Designing a minibinder for a Micrococcaceae secreted protein

The target was a secreted protein from Micrococcaceae, or possibly one domain of it: MRSGPNPLLPLRAAALTAAGLVLLTGCGSSTAQVEAAEDAANPECAPAMLAMPEQISGQDQRQTSSQGTTAYGDPSAAVVRCGVTPPEPTTDLCTRVNGVDWLIRDLESDNQWQATTYGRDPAFEITFDTTVVPSSTALVDLGSAVSTVPQDSECLSVDEVPQT

The starting binder was: SREAELLRKLKLFKAQIVKIAELKRKGRDKDLIYDLQIIVGEEIMETFGLTEDELVDKVRALGLDDEEEAVLEEWRRRYRAAQQ

Here is the predicted structure of the unmutated complex.
Amino acid sequence: MRSGPNPLLPLRAAALTAAGLVLLTGCGSSTAQVEAAEDAANPECAPAMLAMPEQISGQDQRQTSSQGTTAYGDPSAAVVRCGVTPPEPTTDLCTRVNGVDWLIRDLESDNQWQATTYGRDPAFEITFDTTVVPSSTALVDLGSAVSTVPQDSECLSVDEVPQT
Amino acid sequence: SREAELLRKLKLFKAQIVKIAELKRKGRDKDLIYDLQIIVGEEIMETFGLTEDELVDKVRALGLDDEEEAVLEEWRRRYRAAQQ
């Protein structure tokens, strides 16, 4: 006989259930605070952001506080922003990964590193913590999403004479 | 031509070696920069049917100073480690 004392699960159980539901909603992932880029409302951002991968370097995608952005990991190890100002031509480090040209910048702040698409408008900016995202596979994984925005110019080679 | 395209890619590979050498002087040549260079080298080798030794020899033929040569040797070491 186990327990027929079911009627006693009563009103107390209902109240606890409501409290339990609140606790369960507290299990939702925290939202990453990300500042939207200046052209985040560009219609070409939407399909690219929808195509963003669900993981980068083993870090799960999470919700962000702003339009045209996404983030990976908690705490955030990678942050993506669509609609940054397209970079001007430069001899800075510019690397092609999975068909996408990326300008690579050392932010000179701890382990923060940044890649910005070159030759695409809108441009995409990805900021990484290099201790968590130590490989270029993140740029490989982002390639198909970023490529929904066509490229109209390519990285400059060093022998293309702007050597001043 | 395919030869001209290869030369252009080799010059880009060397230009990236030069930039990595500059970062190395500052102690800021992060692992990620070398990982990116491995991808670039693999794309050149695959596209033009080059072995690692052929890629390295062609890049050296463009002229490297001592610091750039050290970066290229570090690239080789990391590339070989990634193949295992």

All structures and binding outcomes here were computed, and none was tested in the laboratory.

Round one applied Lys19Leu+Lys26Arg+Leu36Met to the starting binder. On its first helix, Lys19 had hydrogen-bonded to the backbone of target Thr91 and lain against Asp92 and Leu93, while Lys26 grazed Glu108. Leu36, on the second helix, had rested on target Thr95, Ile104 and Ser136. The result was a large predicted loss. No reliable pose emerged, so the lost hydrogen bond and the replacement of a branched leucine were only suspects.

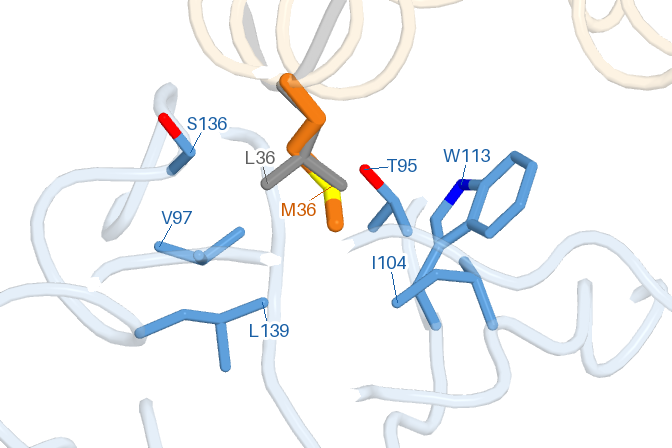
Leu36Met near target Thr95, Ile104 and Ser136, with the old side chain gray, the new one orange and target residues blue. Each close-up shows one of several predicted models, with close polar atoms joined by dashes; the description keeps to bonds found in a majority of the models.

Round two tried Arg8Leu+Leu23Pro+Lys30Asp. Arg8 had formed salt bridges with target Glu154 and Glu160, Leu23 had brushed Asp106, and Lys30, in a loop, had hydrogen-bonded to Asn111. Predicted affinity fell sharply, and the binder could not be placed with confidence. Proline may have disrupted the first helix, and shedding positive charge probably suited this acidic target poorly.

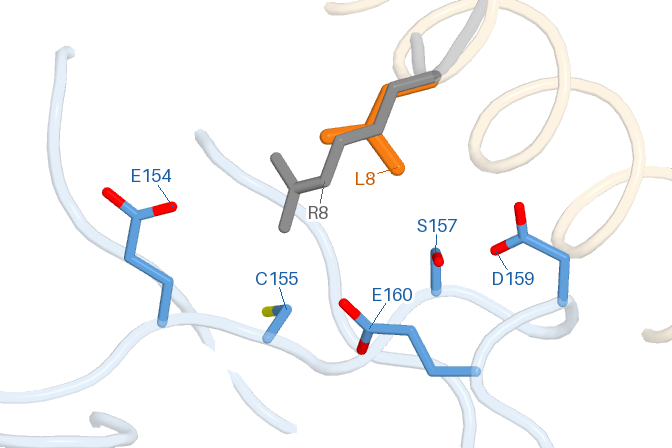
Arg8Leu, laid onto the earlier pose, near target Glu154, Asp159 and Glu160.

Round three made one substitution, Leu12Gln, where the first helix had lightly touched target Cys94, Leu156 and Ser157. It ranked higher and became the current lead. Glutamine kept those light contacts and added Cys155, although binder Arg8 lost its bridge to target Glu154 and Lys19 left Asp92. An amide may suit the nearby target backbone better than leucine does, but no steady hydrogen bond appeared in this model.

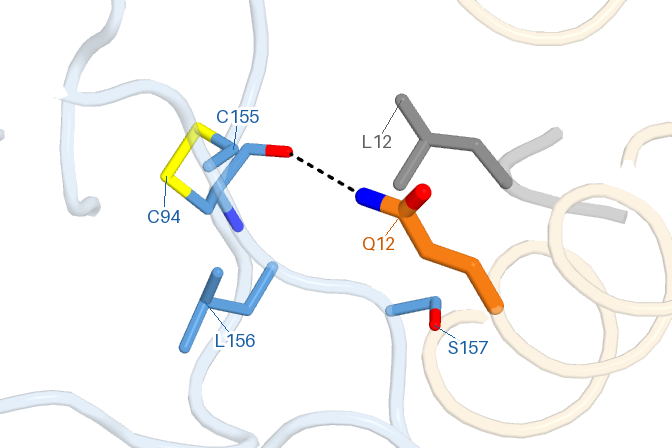
Leu12Gln beside target Cys94, Cys155, Leu156 and Ser157.

Round four tested Gln16His. The glutamine, also on the first helix, had leaned on target Leu93 and hydrogen-bonded to the backbone of Cys94. Predicted affinity held steady, and the current lead stayed. Histidine preserved both interactions and also pressed against Cys94, while binder Lys30 lost its bond to target Asn111. The ring apparently did much the same job as the amide.

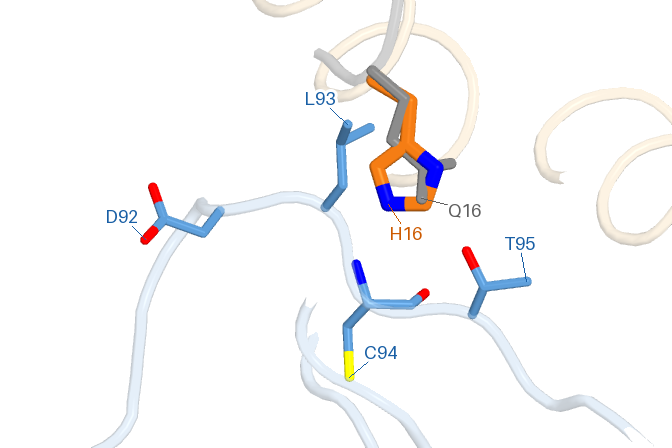
Gln16His beside target Leu93, Cys94 and Thr95.

Round five combined Arg8Glu+Leu23Arg+Lys30Asn. In the current lead, Arg8 only skimmed target Ser157 and Glu160, Leu23 and Lys30 both lay against Trp113, and Lys30 bonded to Asn111. The variant was predicted to bind far more weakly and had no dependable pose. Glutamate could have been repelled by target Glu160, and the other substitutions could have disturbed the packing around the tryptophan.

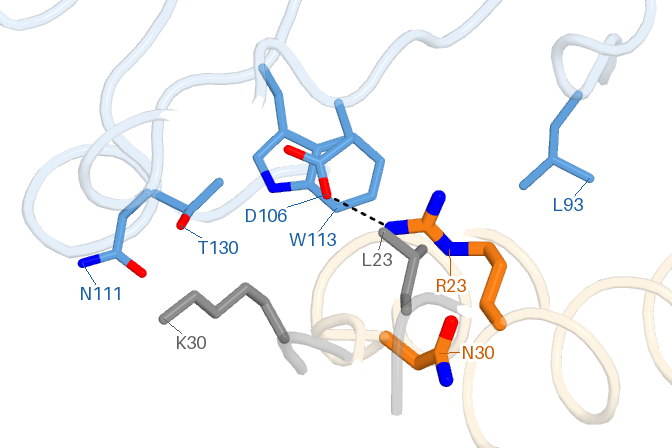
Leu23Arg and Lys30Asn near target Asp106, Asn111 and Trp113.

Round six brought Lys11Arg+Gln16His+Val71Ile. Lys11, on the first helix, had paired with target Asp159, Gln16 still touched Leu93 and Cys94, and Val71, on the fourth helix, had no lasting target contact. This gave a predicted gain and a new current lead. Arg11 kept the salt bridge and also lay against Asp159, His16 moved its hydrogen bond to Thr95, and Ile71 stayed clear. Binder Leu32 reached target Trp113, while Arg28 and Lys30 gave up contacts. Since histidine alone had been neutral, the gain probably needed its companions, perhaps the broader arginine.

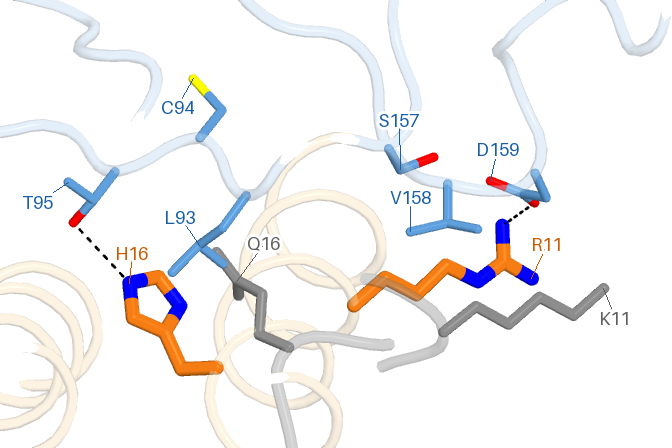
Gln16His and Lys11Arg with target Leu93, Thr95 and Asp159.

Round seven was Arg8Ala+Ala15Gly+Val40Lys. Arg8 had bridged to target Glu160, Ala15 had grazed Leu93, and Val40, on the second helix, had grazed Thr95. The ranking was essentially unchanged, so nothing was kept. Ala8 let go of the target, Gly15 stayed near Leu93, and Lys40 brushed Thr95 and Arg96. Either that salt bridge mattered little in this design or the other substitutions offset its loss.

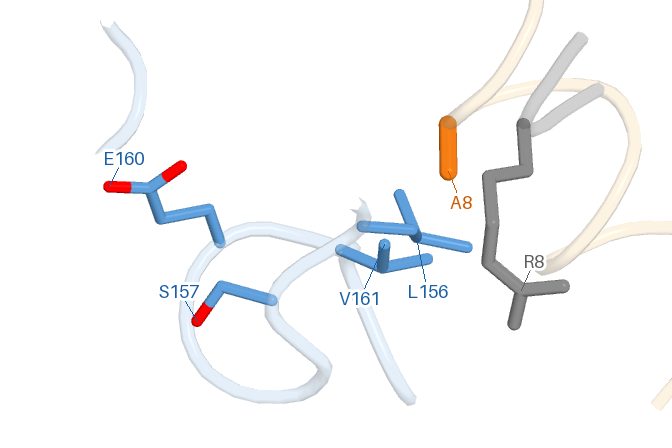
Arg8Ala near target Ser157 and Glu160.

Round eight introduced Lys9Leu+Asp29Lys+Leu36Asn. Lys9 had sat near the like-charged target Arg96, the loop residue Asp29 had skimmed Trp113 and Thr130, and Leu36 still rested on Thr95, Ile104 and Ser136. Together they were predicted to destabilize the complex severely. Leu9 and Lys29 made no steady contact, and Asn36 lost Ile104, only brushing Thr95, Val97 and Ser136. The links from binder Arg11, His16 and Lys26 to target Asp159, Thr95 and Glu108 also broke. A polar amide in a largely hydrophobic site was the likeliest cause, though it was not tested alone.

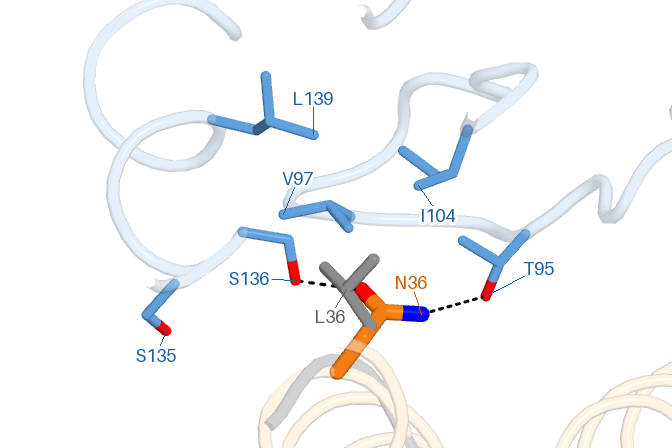
Leu36Asn among target Thr95, Val97, Ile104 and Ser136.

Round nine tried Lys9Met+Arg11Phe+Leu23Met. Lys9 had been close to target Arg96, Arg11 paired with Asp159, and Leu23 against Trp113. There was no clear predicted gain or loss, and the current lead remained. Met9 left the interface, though binder Arg8 now approached target Arg96. Phe11 settled on target Glu160, Val161 and Pro162, and Met23 touched Asp106 as well as Trp113. The new packing may have made up for the missing salt bridge.

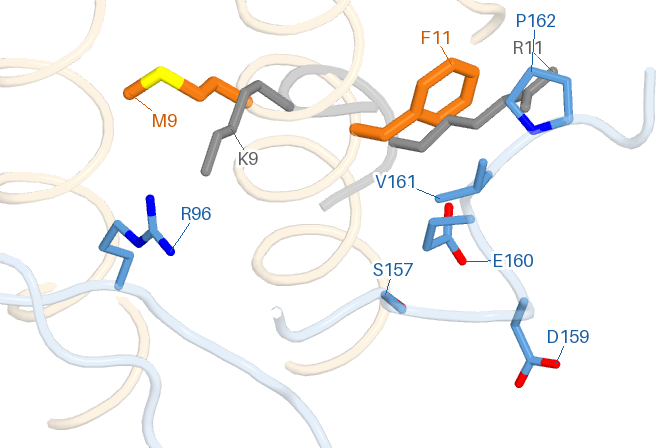
Arg11Phe and Lys9Met near target Arg96, Asp159, Val161 and Pro162.

Round ten made Val59Ile on the third helix, where valine had no regular contact with the target. The variant ranked about level and was set aside. Isoleucine made no contact either, as might be expected of a conservative change away from the interface.

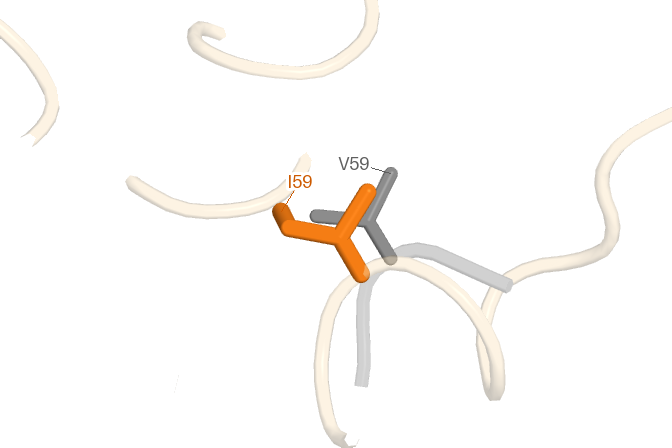
Val59Ile, with no target residue close enough to draw.

Round eleven combined His16Leu+Asp29Glu+Leu36Gln. His16 had touched target Leu93 and bonded to Thr95, Asp29 had lain lightly by Trp113 and Thr130, and Leu36 had covered Thr95, Ile104 and Ser136. Predicted affinity fell steeply, leaving no trustworthy pose. Position 16 could no longer offer a side-chain hydrogen bond and position 36 had again turned polar, so both sets of contacts with target Thr95 may have suffered.

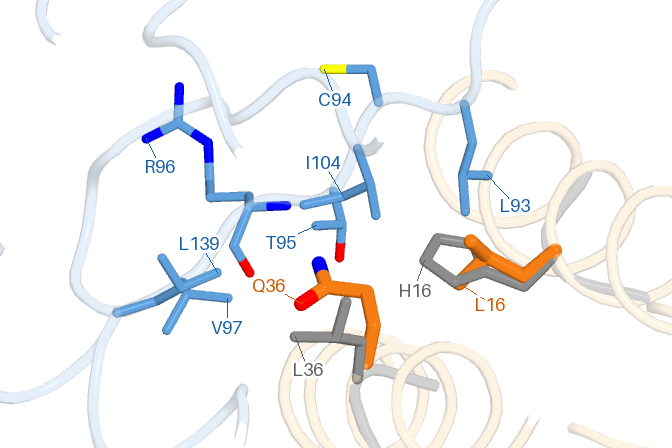
Leu36Gln and His16Leu, laid onto the earlier pose, near target Leu93, Thr95 and Ile104.

Round twelve applied Val40Ala+Ala61Glu+Gln83Arg. Val40 had made slight contact with target Thr95, while Ala61 and Gln83, on the third and fourth helices, had no steady partners on the target. This variant was predicted to bind much more tightly and became the current lead. Ala40 still grazed Thr95, Glu61 and Arg83 stayed off the target, and binder His16 stopped packing against Thr95 while keeping its hydrogen bond. These contacts did not explain the gain. Alanine may have eased the fit, or the distant charges may have steadied the binder's fold.

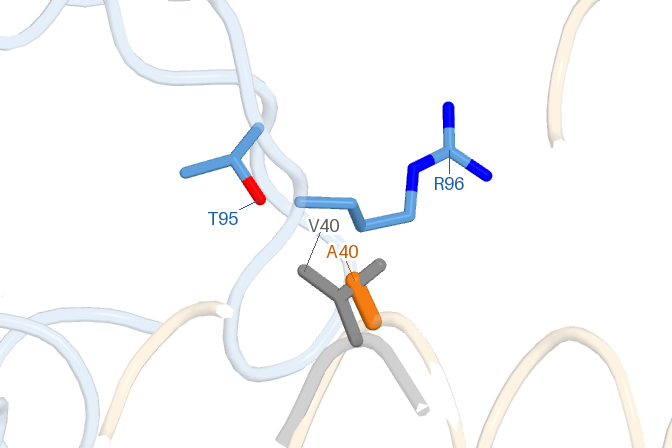
Val40Ala beside target Thr95 and Arg96.

Round thirteen was Arg11Lys+Gln12Leu+Ile33Val. Arg11 had lain along target Ser157 and paired with Asp159, Gln12 by now hydrogen-bonded to the backbone of Cys155, and Ile33, on the second helix, touched Leu93 and Trp113. The variant ranked lower. Lys11 kept only the salt bridge, Leu12 lost the hydrogen bond, and Val33 retained both partners. Binder His16 switched its bond from target Thr95 to Cys94, and Lys19 paired with Asp92. The loss agreed with the earlier preference for glutamine at 12, though the other substitutions may have contributed.

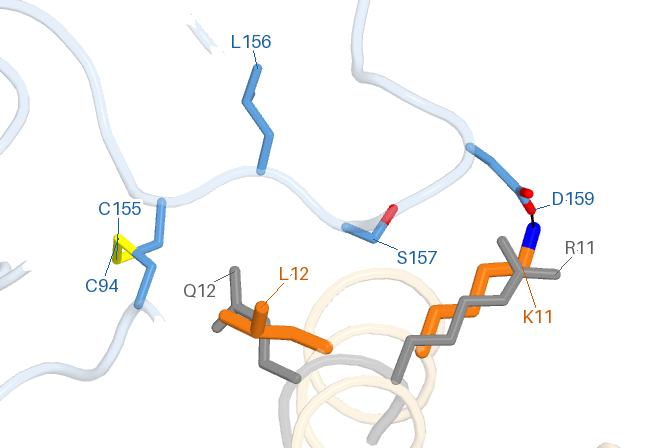
Gln12Leu and Arg11Lys near target Cys155, Ser157 and Asp159.

Round fourteen tested Ala15Tyr+Asp35Tyr+Glu43Tyr. Ala15 had skimmed target Leu93, and on the second helix Asp35 had skimmed Ser135 and Ser136 while Glu43 lay against Arg96. A large predicted loss followed, with no credible pose. The bulky rings may have held the helices away from the target, particularly where a small alanine had been.

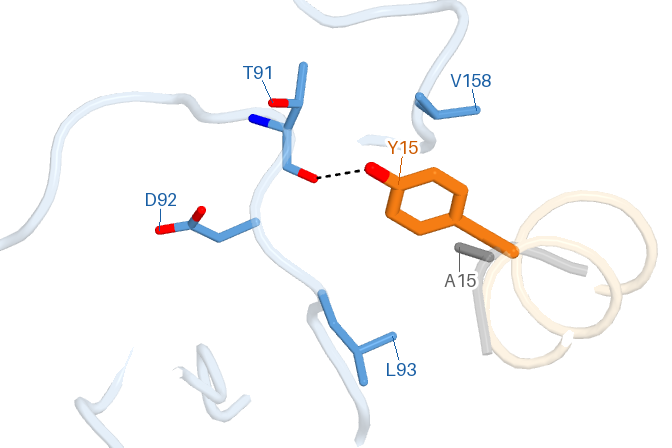
Ala15Tyr near target Asp92, Leu93 and Val158.

Round fifteen tried Glu5Asp+Arg8Pro+Glu43Ile. Glu5 had been near the like-charged target Glu154, and Glu43 against Arg96. Arg8 in this lead bridged to Glu154 and Glu160 and bonded to the backbone of Cys155. The variant was predicted to bind more weakly. Asp5 lost contact, Pro8 only brushed Ser157 and Glu160, and Ile43 stayed on Arg96. Losing the arginine's network probably mattered, and proline may also have strained the helix.

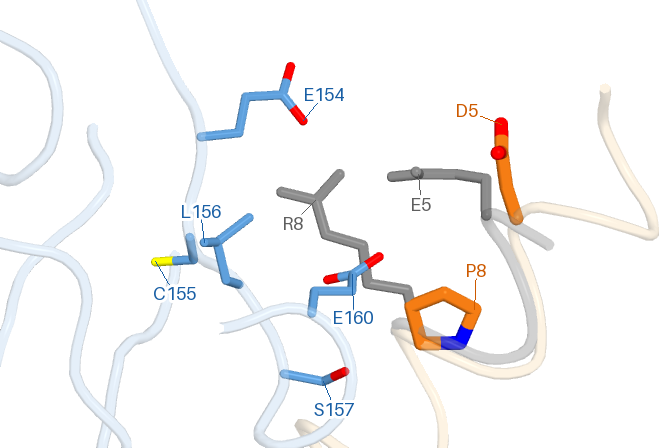
Arg8Pro and Glu5Asp near target Glu154, Cys155 and Glu160.

Round sixteen made Arg8Leu alone, replacing the arginine that held target Glu154, Cys155 and Glu160. Predicted affinity fell. Leucine settled against target Leu156 and Ser157, and binder Glu43 came away from target Arg96. Hydrophobic contact apparently could not replace the polar network, which was richer here than in the design that had tolerated alanine.

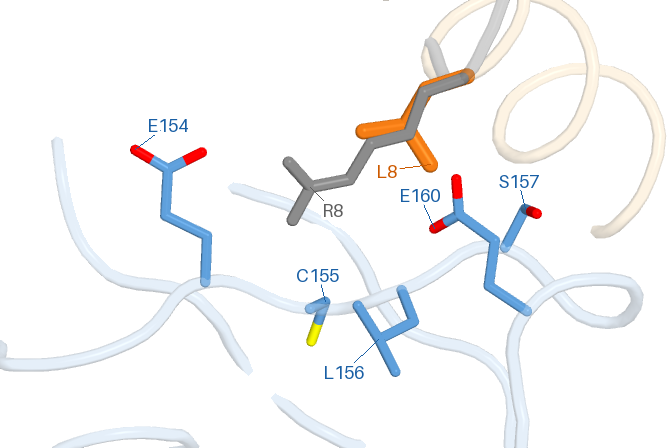
Arg8Leu among target Glu154, Cys155, Leu156, Ser157 and Glu160.

The best design came from round twelve and ranked far higher than the start. It carried Lys11Arg+Leu12Gln+Gln16His+Val40Ala+Ala61Glu+Val71Ile+Gln83Arg: SREAELLRKLRQFKAHIVKIAELKRKGRDKDLIYDLQIIAGEEIMETFGLTEDELVDKVRELGLDDEEEAILEEWRRRYRAARQ

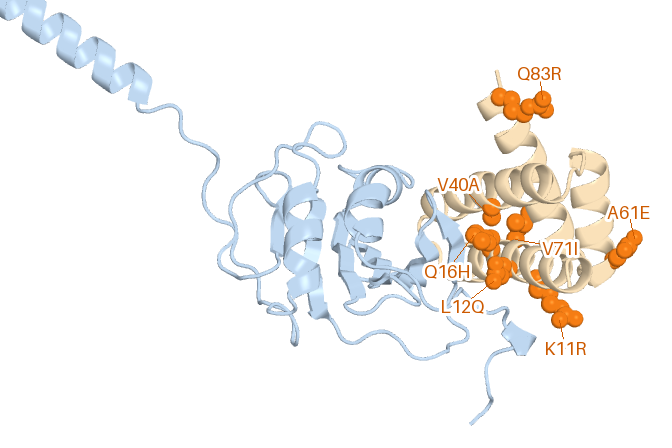
The final complex, with the target pale blue, the binder pale orange and side chains that differ from the start shown as orange spheres.

For this target, the predictions favored a polar, positively charged first helix. Binder Arg8 and Arg11 met target Glu154, Asp159 and Glu160, although phenylalanine at 11 was tolerated in one combination. Glutamine at 12 suited the backbone of target Cys155, and histidine or glutamine at 16 supplied a hydrogen bond to the strand at Cys94 and Thr95. Further along, binder Lys26 and Arg28 paired with target Glu108 and Asp106. The preferences for Gln12 and Arg8 were the firmest, since each rested on a single substitution.

The predictions also favored hydrophobic side chains at binder positions 23, 32, 33 and 36, covering target Leu93, Ile104, Trp113 and Phe128. Every variant that replaced Leu36 ranked far lower, though always with other substitutions present. Alanine at 40 belonged to the largest gain without being tested alone. On the evidence of combined substitutions, the choices to avoid were polar residues at 36, proline in the first helix, an acid at 8, and tyrosines together at 15, 35 and 43.